# Nanobody substitutions at the surface of a YafQ family toxin

A helical glutamate, lying beside hydrophobic side chains, marks the site studied here on a YafQ family toxin from a Campylobacterales type II toxin-antitoxin system. The binder is a nanobody, numbered sequentially along its chain rather than by an antibody scheme. All structures and outcomes are computed predictions, and real binding may differ.

Target: MLKLKIENSFKRDVKIAYKQGLKQDEIEPIIHKLLSQELLEPKYKDHKLQGDLKDFRECHIKPDLLLIYQVKQDSLHLVRIGSHSHLFK

Starting nanobody, the initial working design: QWQLVESGGGLVQAGGSLRLSCTASGFTFPIFLMGWYRQTAGNEREWVALITSTGIPGYADSVKGRFTISRDNAKNTVYLQMNSLKPEDTAVYYCTAISLMSDDPDSYYWGQGTPVTVSS

The predicted pose of the binder on its target:
């Protein structure tokens, strides 16, 4: 299982997401699978980002709630979480 | 003030068993994962087992099939049942809690550690 590293940007984002109704049991199973390097189910649409963000991955915790993360060395980095418009405006 | 209180360590012969426990108290933020890391002198702490708040466990390959992690949410306690112990399991075992919402740069919280020695 990878080490978990949480960036300050994620800590700010996740507080907003919880205020908007994200439940801990909606995110926990996804993060646990990522820590275990298990494949996510197809509905989460996990994929690499392109261009300047090519070292990052994205998945859909909910249809309009994206998780941006990175795996480097033996660590899972949680980078951002939010709606598409919040993250990419 | 938060605390992680470990117990159950000690000296055991190879092939033997120990059960570790860890009780969490005083956290003002949610705990995402709880479990165990271990450390030998001169090395980094290594992952042993972690469990989610809903009871989904994960294990390091070196302990799969021998160790079992479990959780009692009513007591805020996690347990590590260690069976078929080997000399290479000798380490200081640290209770670990991980949070997504803490103020710390790293999201890990550590107990004081409990020594486990497995004699050949």
């Amino acid at each position: 299982m990878l080490k978990l590293k949480i960036e300050n940007s994620f800590k700010r984002d996740v507080k907003i997401a919880y205020k908007q109704g994200l439940k801990q049991d909606e995110i926990e199973p996804i993060i646990h699978k990522l820590l275990s390097q298990e494949l996510l189910e197809p509905k989460y649409k996990d994929h690499k980002l392109q261009g300047d963000l090519k070292d990052f991955r994205e998945c859909h915790i909910k249809p309009d709630l994206l998780l941006i993360y990175q795996v480097k060395q033996d660590s899972l980095h949680l980078v951002r979480i939010g709606s598409h418009s919040h993250l990419f405006k | 003030q938060w605390q992680l209180v470990e117990s159950g360590g000690g000296l055991v012969q190879a092939g033997g068993s120990l059960r570790l426990s860890c009780t969490a108290s005083g956290f003002t933020f949610p705990i995402f994962l709880m479990g165990w890391y271990r450390q030998t002198a001169g090395n980094e702490r290594e992952w042993v087992a972690l469990i989610t708040s809903t009871g989904i466990p994960g294990y390091a390959d070196s302990v799969k099939g021998r160790f079992t992690i479990s959780r009692d949410n009513a007591k805020n306690t996690v347990y590590l049942q260690m069976n078929s112990l080997k000399p290479e399991d000798t380490a200081v075992y640290y209770c670990t809690a991980i949070s997504l919402m803490s103020d710390d740069p790293d999201s890990y919280y550590w107990g004081q550690g409990t020594p486990v020695t497995v004699s050949s």

## Serine 99 to phenylalanine and leucine 100 to tryptophan

In the binder's CDR3, Ser99 grazes target Ile6, while Leu100 rests on Ile6 and Ile27. The substituted design ranks lower. Phe99 finds no steady partner, but Trp100 spreads over a hydrophobic patch and hydrogen-bonds to target Tyr18. Binder Ile31 loses its backbone bond to target Gln24, so the added bulk may disturb the fit elsewhere.

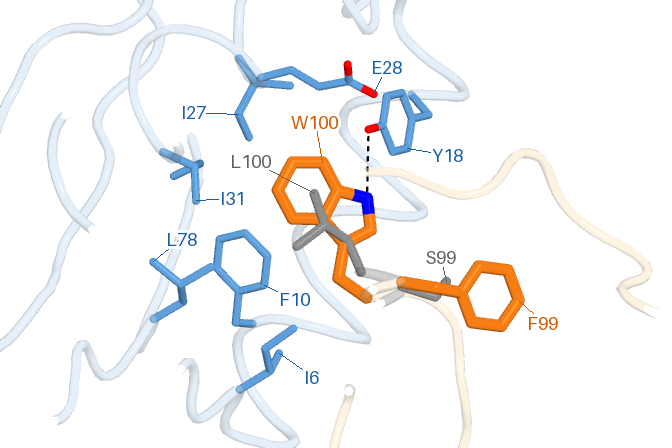
Serine 99 to phenylalanine and leucine 100 to tryptophan, with old side chains gray, new ones orange, and target residues including Ile6, Phe10 and Tyr18 blue. The close-ups each come from a single predicted structure, whose polar contacts are dashed; the text counts only contacts that most of the models share.

## Phenylalanine 29 to tyrosine

Phe29 in CDR1 has no stable contact with the toxin. Adding a hydroxyl is predicted to be neutral, and the working design stays unchanged. Tyr29 also lacks a partner. Elsewhere, a new salt bridge from binder Asp103 to target Lys15 may offset lost packing between binder Leu100 and target Ile6.

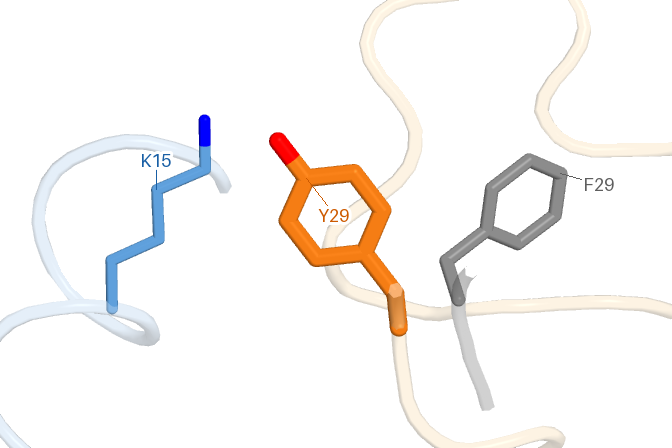
Phenylalanine 29 to tyrosine, with target Lys15.

## Serine 99 to valine and tyrosine 108 to arginine

Binder Ser99 lightly touches target Ile6, and Tyr108, also in CDR3, lies against target Leu4 and hydrogen-bonds to its backbone. The result is a large predicted loss. The nanobody can no longer be placed reliably, so new contacts cannot be read. Removing the tyrosine's hold on the strand is a plausible but unisolated cause.

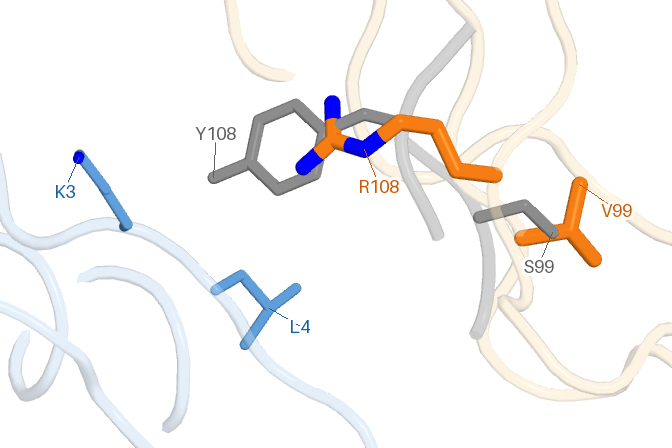
Serine 99 to valine and tyrosine 108 to arginine, with target Lys3 and Leu4.

## Isoleucine 56 to histidine and serine 102 to aspartate

Ile56 in CDR2 leans on target His32, and Ser102 in CDR3 brushes target Lys11. The pair is computed to be unfavorable. His56 adds contact with target Pro29 and a backbone bond to His32, and Asp102 forms a salt bridge with Lys11. These may not repay the contacts lost from binder Ile31 to target Gln24 and from binder Leu100 to target Ile27.

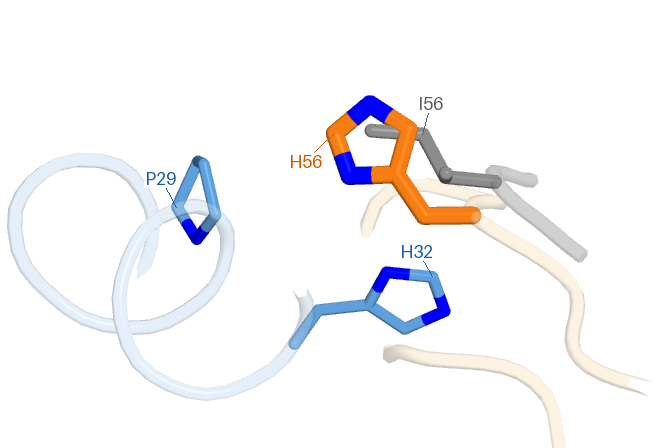
Isoleucine 56 to histidine, with target Pro29 and His32.

## Methionine 101 to glutamine and serine 107 to aspartate

In CDR3, Met101 lies across target Lys15 and Tyr18, and Ser107 touches target Ile6. This design ranks higher and becomes the working design. Gln101 keeps the methionine's partners, while Asp107 adds a hydrogen bond to the Ile6 backbone and a salt bridge with target Lys11. Binder Asp103 also pairs with Lys15. A carboxylate seems well suited between a strand backbone and a lysine, although neither substitution is tested alone.

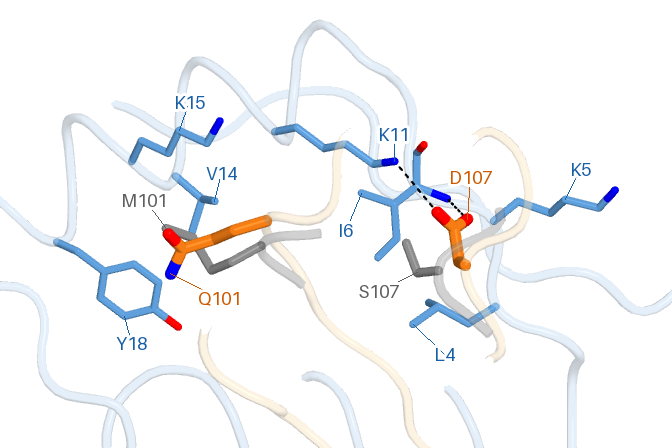
Methionine 101 to glutamine and serine 107 to aspartate, with target residues including Ile6, Lys11, Lys15 and Tyr18.

## Serine 102 to tryptophan

Binder Ser102 now makes a backbone hydrogen bond to target Lys11. Tryptophan is predicted to be strongly deleterious. It only skims Lys11, and binder Leu100 and Gln101 lose target Phe10 and Lys15, respectively. The large ring probably displaces this stretch of CDR3.

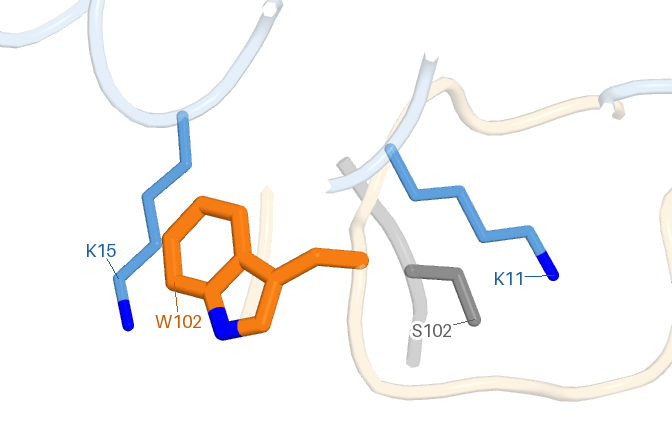
Serine 102 to tryptophan, with target Lys11 and Lys15 and the old binder laid onto the new pose.

## Threonine 52 to phenylalanine and glutamine 101 to methionine

Thr52 in CDR2 contacts target Glu28 and His32, and binder Gln101 contacts target Lys15 and Tyr18. The design ranks about level and is not kept. Phe52 also reaches target Ile31, binder Thr54 gains hydrogen bonds to Glu28, and Met101 keeps the glutamine's partners. Both positions may be tolerant, or their effects may cancel.

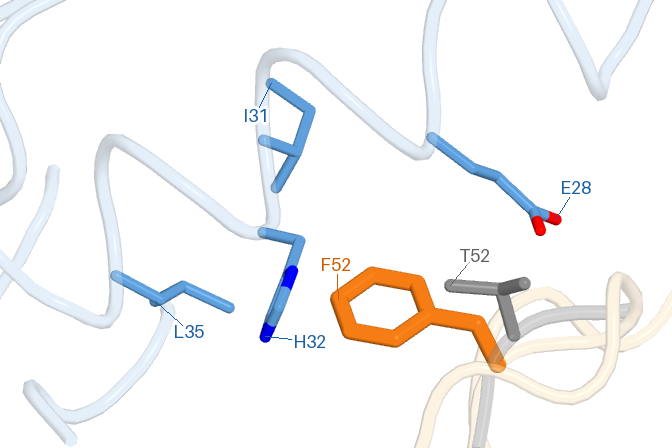
Threonine 52 to phenylalanine, with target Glu28, Ile31, His32 and Leu35.

## Serine 53 to asparagine

Ser53 in CDR2 hydrogen-bonds to target Glu28 through both backbone and side chain. The asparagine design is far inferior by the score. The backbone bond survives, but the side chain bonds to target Gln24 instead, and binder Leu100 leaves target Phe10. A short hydroxyl apparently meets the glutamate in a geometry that the longer amide cannot match.

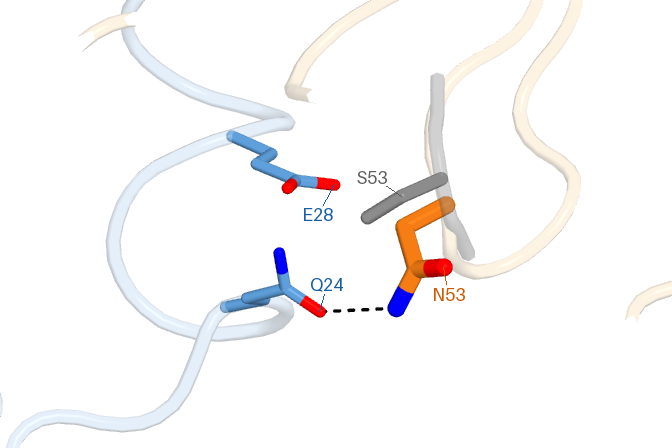
Serine 53 to asparagine, with target Gln24 and Glu28.

## Threonine 52 to phenylalanine and leucine 100 to phenylalanine

Binder Thr52 sits against target Glu28 and His32, and binder Leu100 against target Phe10 and Ile31. Together the substitutions give a predicted loss. Phe52 extends to target Ile31 and Leu35, while Phe100 shifts to target Ile6, Val14, Lys15 and Tyr18. Binder Gln101 loses its packing and Asp103 its salt bridge. Since Phe52 appeared earlier in a neutral pair, crowding by Phe100 is the likelier cause.

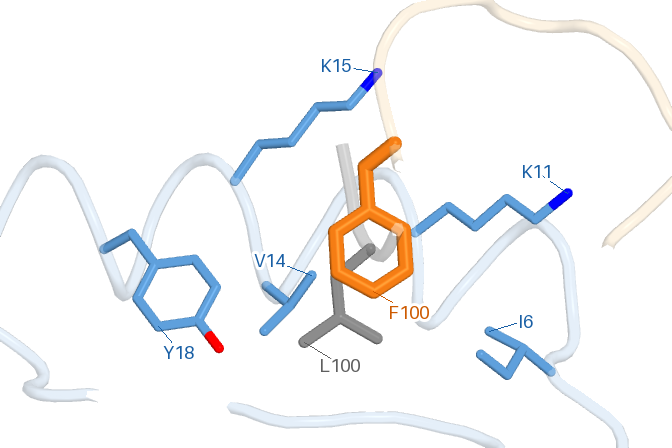
Leucine 100 to phenylalanine, with target residues including Val14, Lys15 and Tyr18 and the old binder laid onto the new pose.

## Leucine 100 to valine

This substitution shortens the binder side chain that reaches target Phe10 and Ile31. It is computed to be unfavorable. Val100 touches only target Ile6, and binder Gln101 loses target Lys15. Taken with the aromatic variants, this suggests that leucine is long enough to reach the patch yet small enough to leave its neighbors in place.

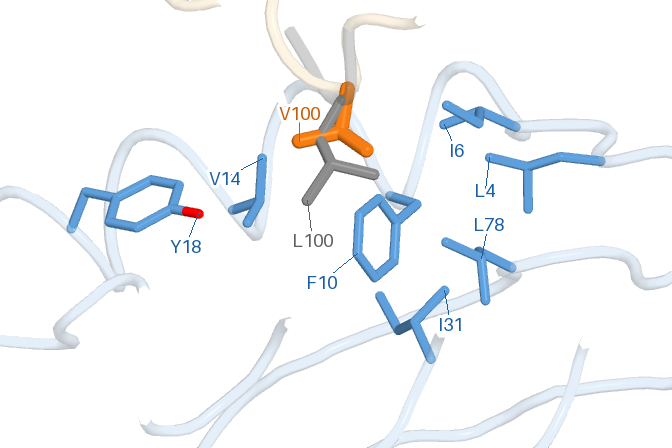
Leucine 100 to valine, with target residues including Ile6, Phe10 and Ile31.

## Serine 53 to histidine and threonine 54 to arginine

Binder Ser53 hydrogen-bonds to target Glu28, while Thr54 beside it grazes target Asp25 and Glu28. The design ranks far lower. His53 retains only the backbone bond, and Arg54 rests on Asp25 without forming a salt bridge. Loss of the serine hydroxyl would agree with the asparagine result, though arginine may contribute.

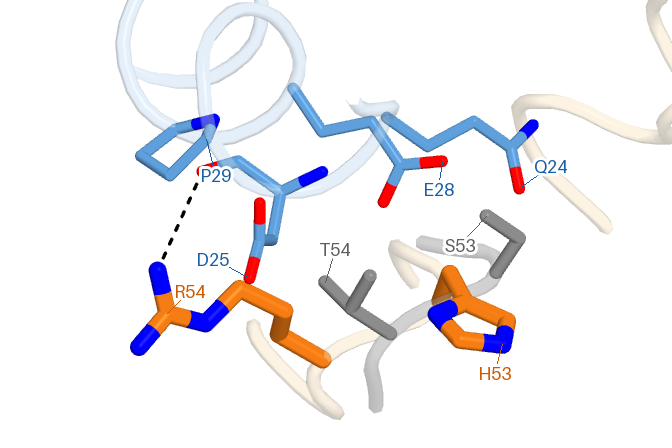
Serine 53 to histidine and threonine 54 to arginine, with target Gln24, Asp25, Glu28 and Pro29.

## Phenylalanine 29 to tyrosine, alongside Gln101 and Asp107

Binder Phe29 still has no steady partner on the toxin. In this background tyrosine is predicted to be beneficial, and it joins the working design. Tyr29 now lies against target Lys15, although binder Leu100 loses target Phe10. The same substitution was neutral earlier, so the intervening CDR3 changes may have brought the lysine within reach.

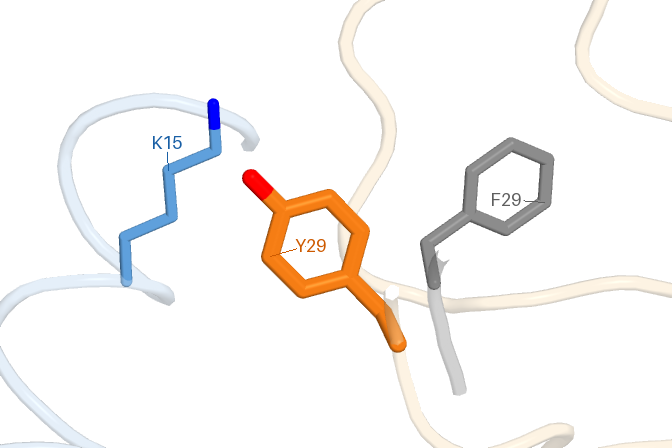
Phenylalanine 29 to tyrosine, shown with target Lys15.

## Glutamine 101 to leucine and tyrosine 108 to aspartate

Binder Gln101 contacts target Lys15 and Tyr18, while binder Tyr108 covers target Lys3 and Leu4 and bonds to the Leu4 backbone. A large predicted loss follows. Leu101 keeps the glutamine's partners and adds target Val14, but Asp108 makes no lasting contact, and binder Tyr29, Ile56 and Leu100 lose packing. As in the arginine variant, removal of Tyr108 is the main suspect.

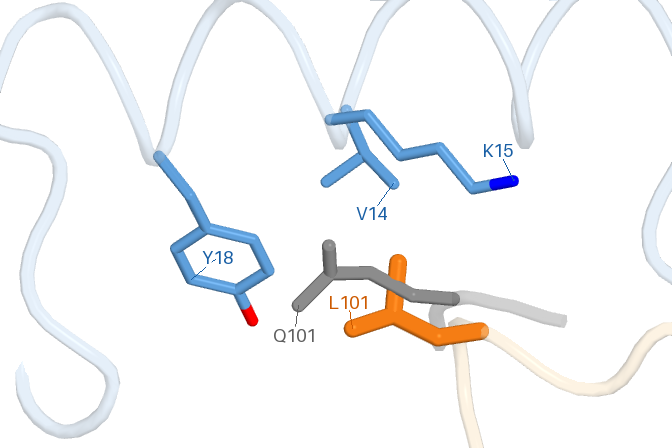
Glutamine 101 to leucine, with target Val14, Lys15 and Tyr18.

## Proline 30 to threonine and aspartate 107 to tyrosine

Pro30 in CDR1 touches target Gln24, and binder Asp107 links the target's Ile6 backbone and Lys11. The pair is computed to be strongly unfavorable. Thr30 still touches Gln24. Tyr107 bonds to the backbone of target Leu4 and Ile6, but the salt bridge disappears, as does packing by binder Tyr29, Thr54 and Ile56. Extra strand contact probably cannot replace the charge, though losing proline's rigidity may also matter.

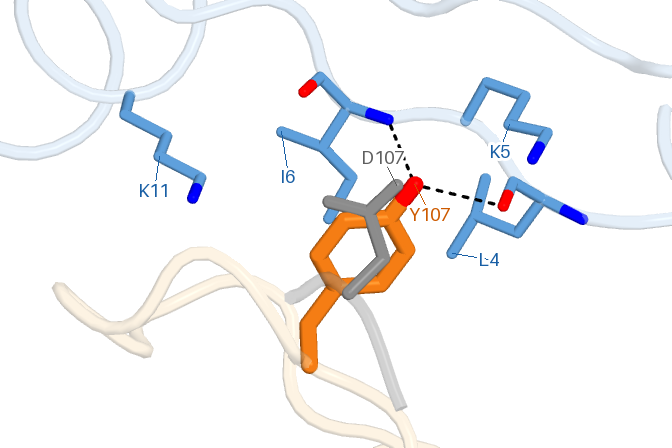
Aspartate 107 to tyrosine, with target Leu4, Lys5, Ile6 and Lys11.

## Threonine 54 to valine and glutamine 101 to glutamate

Binder Thr54 rests on target Asp25, and binder Gln101 on target Lys15 and Tyr18. The design is superior by the score, and both substitutions are carried forward. Val54 nestles among target Gln24, Asp25, Glu28 and Pro29, with a backbone bond to Glu28. Glu101 adds a backbone bond to Lys15, binder Pro57 gains one to target His32, and binder Leu100 regains target Phe10. Closer seating of CDR2 and negative charge near the lysine could each help.

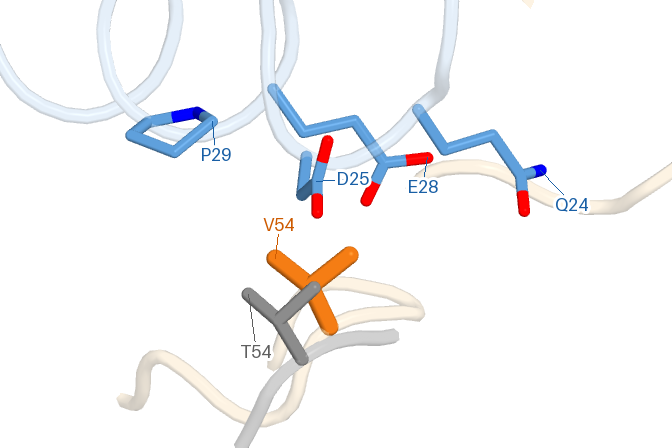
Threonine 54 to valine, with target Gln24, Asp25, Glu28 and Pro29.

## Proline 30 to serine

Binder Pro30 now makes only glancing contact with target Gln24. Serine is predicted to be neutral and is not retained. It hydrogen-bonds to Gln24, and binder Phe32 reaches target Leu35. The new bond may do little more than replace bonds to water.

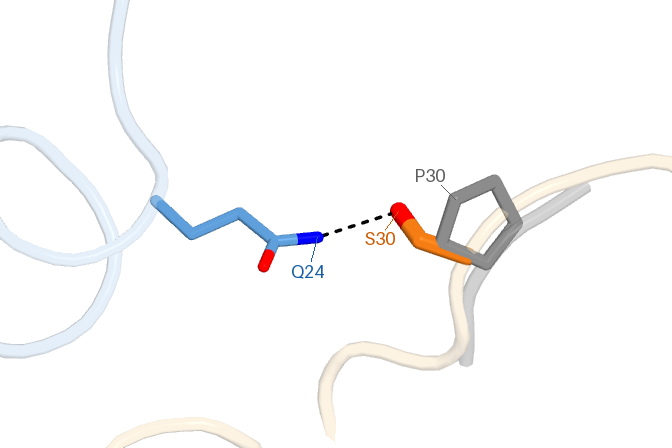
Proline 30 to serine, with target Gln24.

## Phenylalanine 32 to tyrosine

Phe32 in CDR1 fits against target Leu4, Glu28 and Ile31. With tyrosine, the design ranks lower. The ring keeps the same partners, while binder Thr52 gains a hydrogen bond to Glu28 and binder Val54 loses target Pro29. These contacts do not clearly explain the loss, although a hydroxyl may be costly in such nonpolar surroundings.

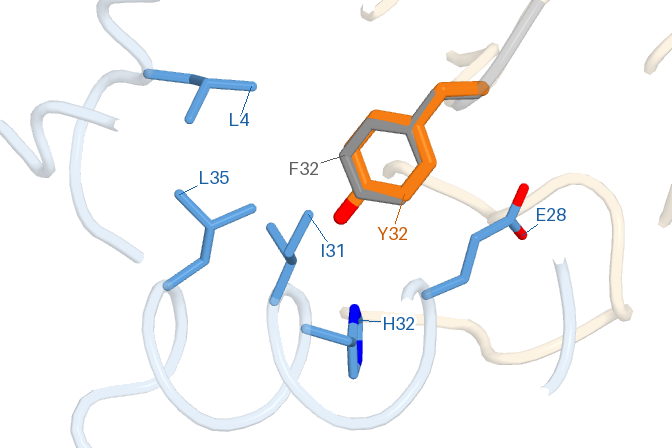
Phenylalanine 32 to tyrosine, with target residues including Leu4, Glu28 and Ile31.

## Phenylalanine 32 to isoleucine and serine 99 to arginine

Binder Phe32 spans target Leu4, Glu28 and Ile31, whereas binder Ser99 scarcely meets target Ile6. The combination is predicted to be strongly deleterious. Ile32 keeps only Glu28, Arg99 gains nothing, and binder Val54 loses its backbone bond. Both the missing ring and a bulky, unpaired charge near Ile6 are plausible causes.

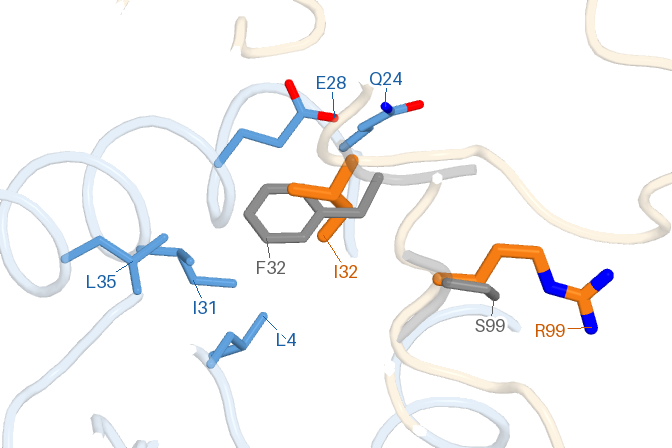
Phenylalanine 32 to isoleucine and serine 99 to arginine, with target residues including Leu4, Glu28 and Ile31.

## Valine 54 to histidine and glutamate 101 to arginine

Binder Val54 sits on the target helix around Glu28, and binder Glu101 lies along target Lys15 and Tyr18. The substituted design is far inferior by the score. His54 has no stable contact, and Arg101 keeps only Tyr18. Histidine may be too large for the valine's place, and Lys15 may repel arginine, but the effects cannot be separated.

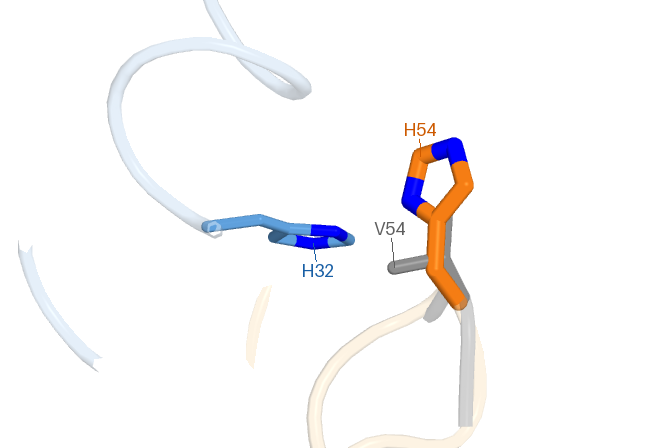
Valine 54 to histidine, with target His32 and the old binder laid onto the new pose.

## The retained substitutions

The best design carries phenylalanine 29 to tyrosine, threonine 54 to valine, methionine 101 to glutamate (by way of glutamine) and serine 107 to aspartate. It ranks far higher than the starting nanobody, and its interface is predicted with confidence.

Final nanobody: QWQLVESGGGLVQAGGSLRLSCTASGFTYPIFLMGWYRQTAGNEREWVALITSVGIPGYADSVKGRFTISRDNAKNTVYLQMNSLKPEDTAVYYCTAISLESDDPDDYYWGQGTPVTVSS

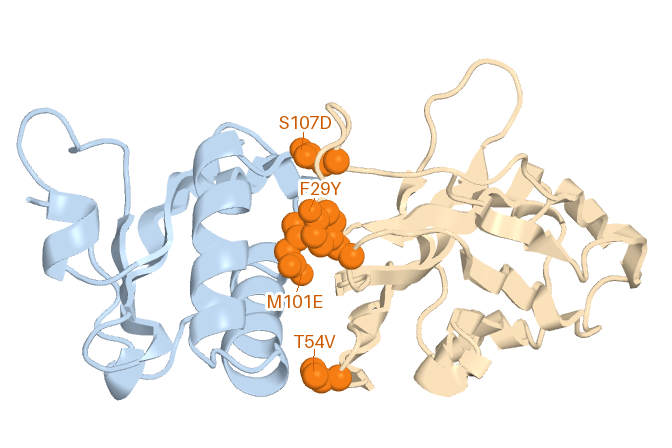
The final complex, with the target pale blue, the binder pale orange and side chains that differ from the start as orange spheres.

## What the predictions favor

Near target Lys11 and Lys15, the predictions favor an acidic CDR3, with Asp107 and Asp103 forming salt bridges and Glu101 lying along Lys15 and target Tyr18. Binder Tyr29 also meets Lys15, though its benefit depends on the background. On the helix bearing target Glu28, they favor compact CDR2 residues: a serine hydroxyl at 53 and valine at 54.

The target's hydrophobic surface is best matched by leucine at binder position 100, against Phe10 and Ile31, and by phenylalanine at 32, against Leu4 and Ile31. Tyrosine at binder position 108 supplies both packing and a hydrogen bond to the target strand.

Single substitutions argue against asparagine at 53, valine at 100, tryptophan at 102 and tyrosine at 32. Paired substitutions argue, less directly, against aromatics at 100, larger residues at 54 or 99, positive charge at 101, and removal of Asp107 or Tyr108. Several designs add local contacts yet rank lower, so the predictions favor side chains that fit while leaving the neighboring loops seated.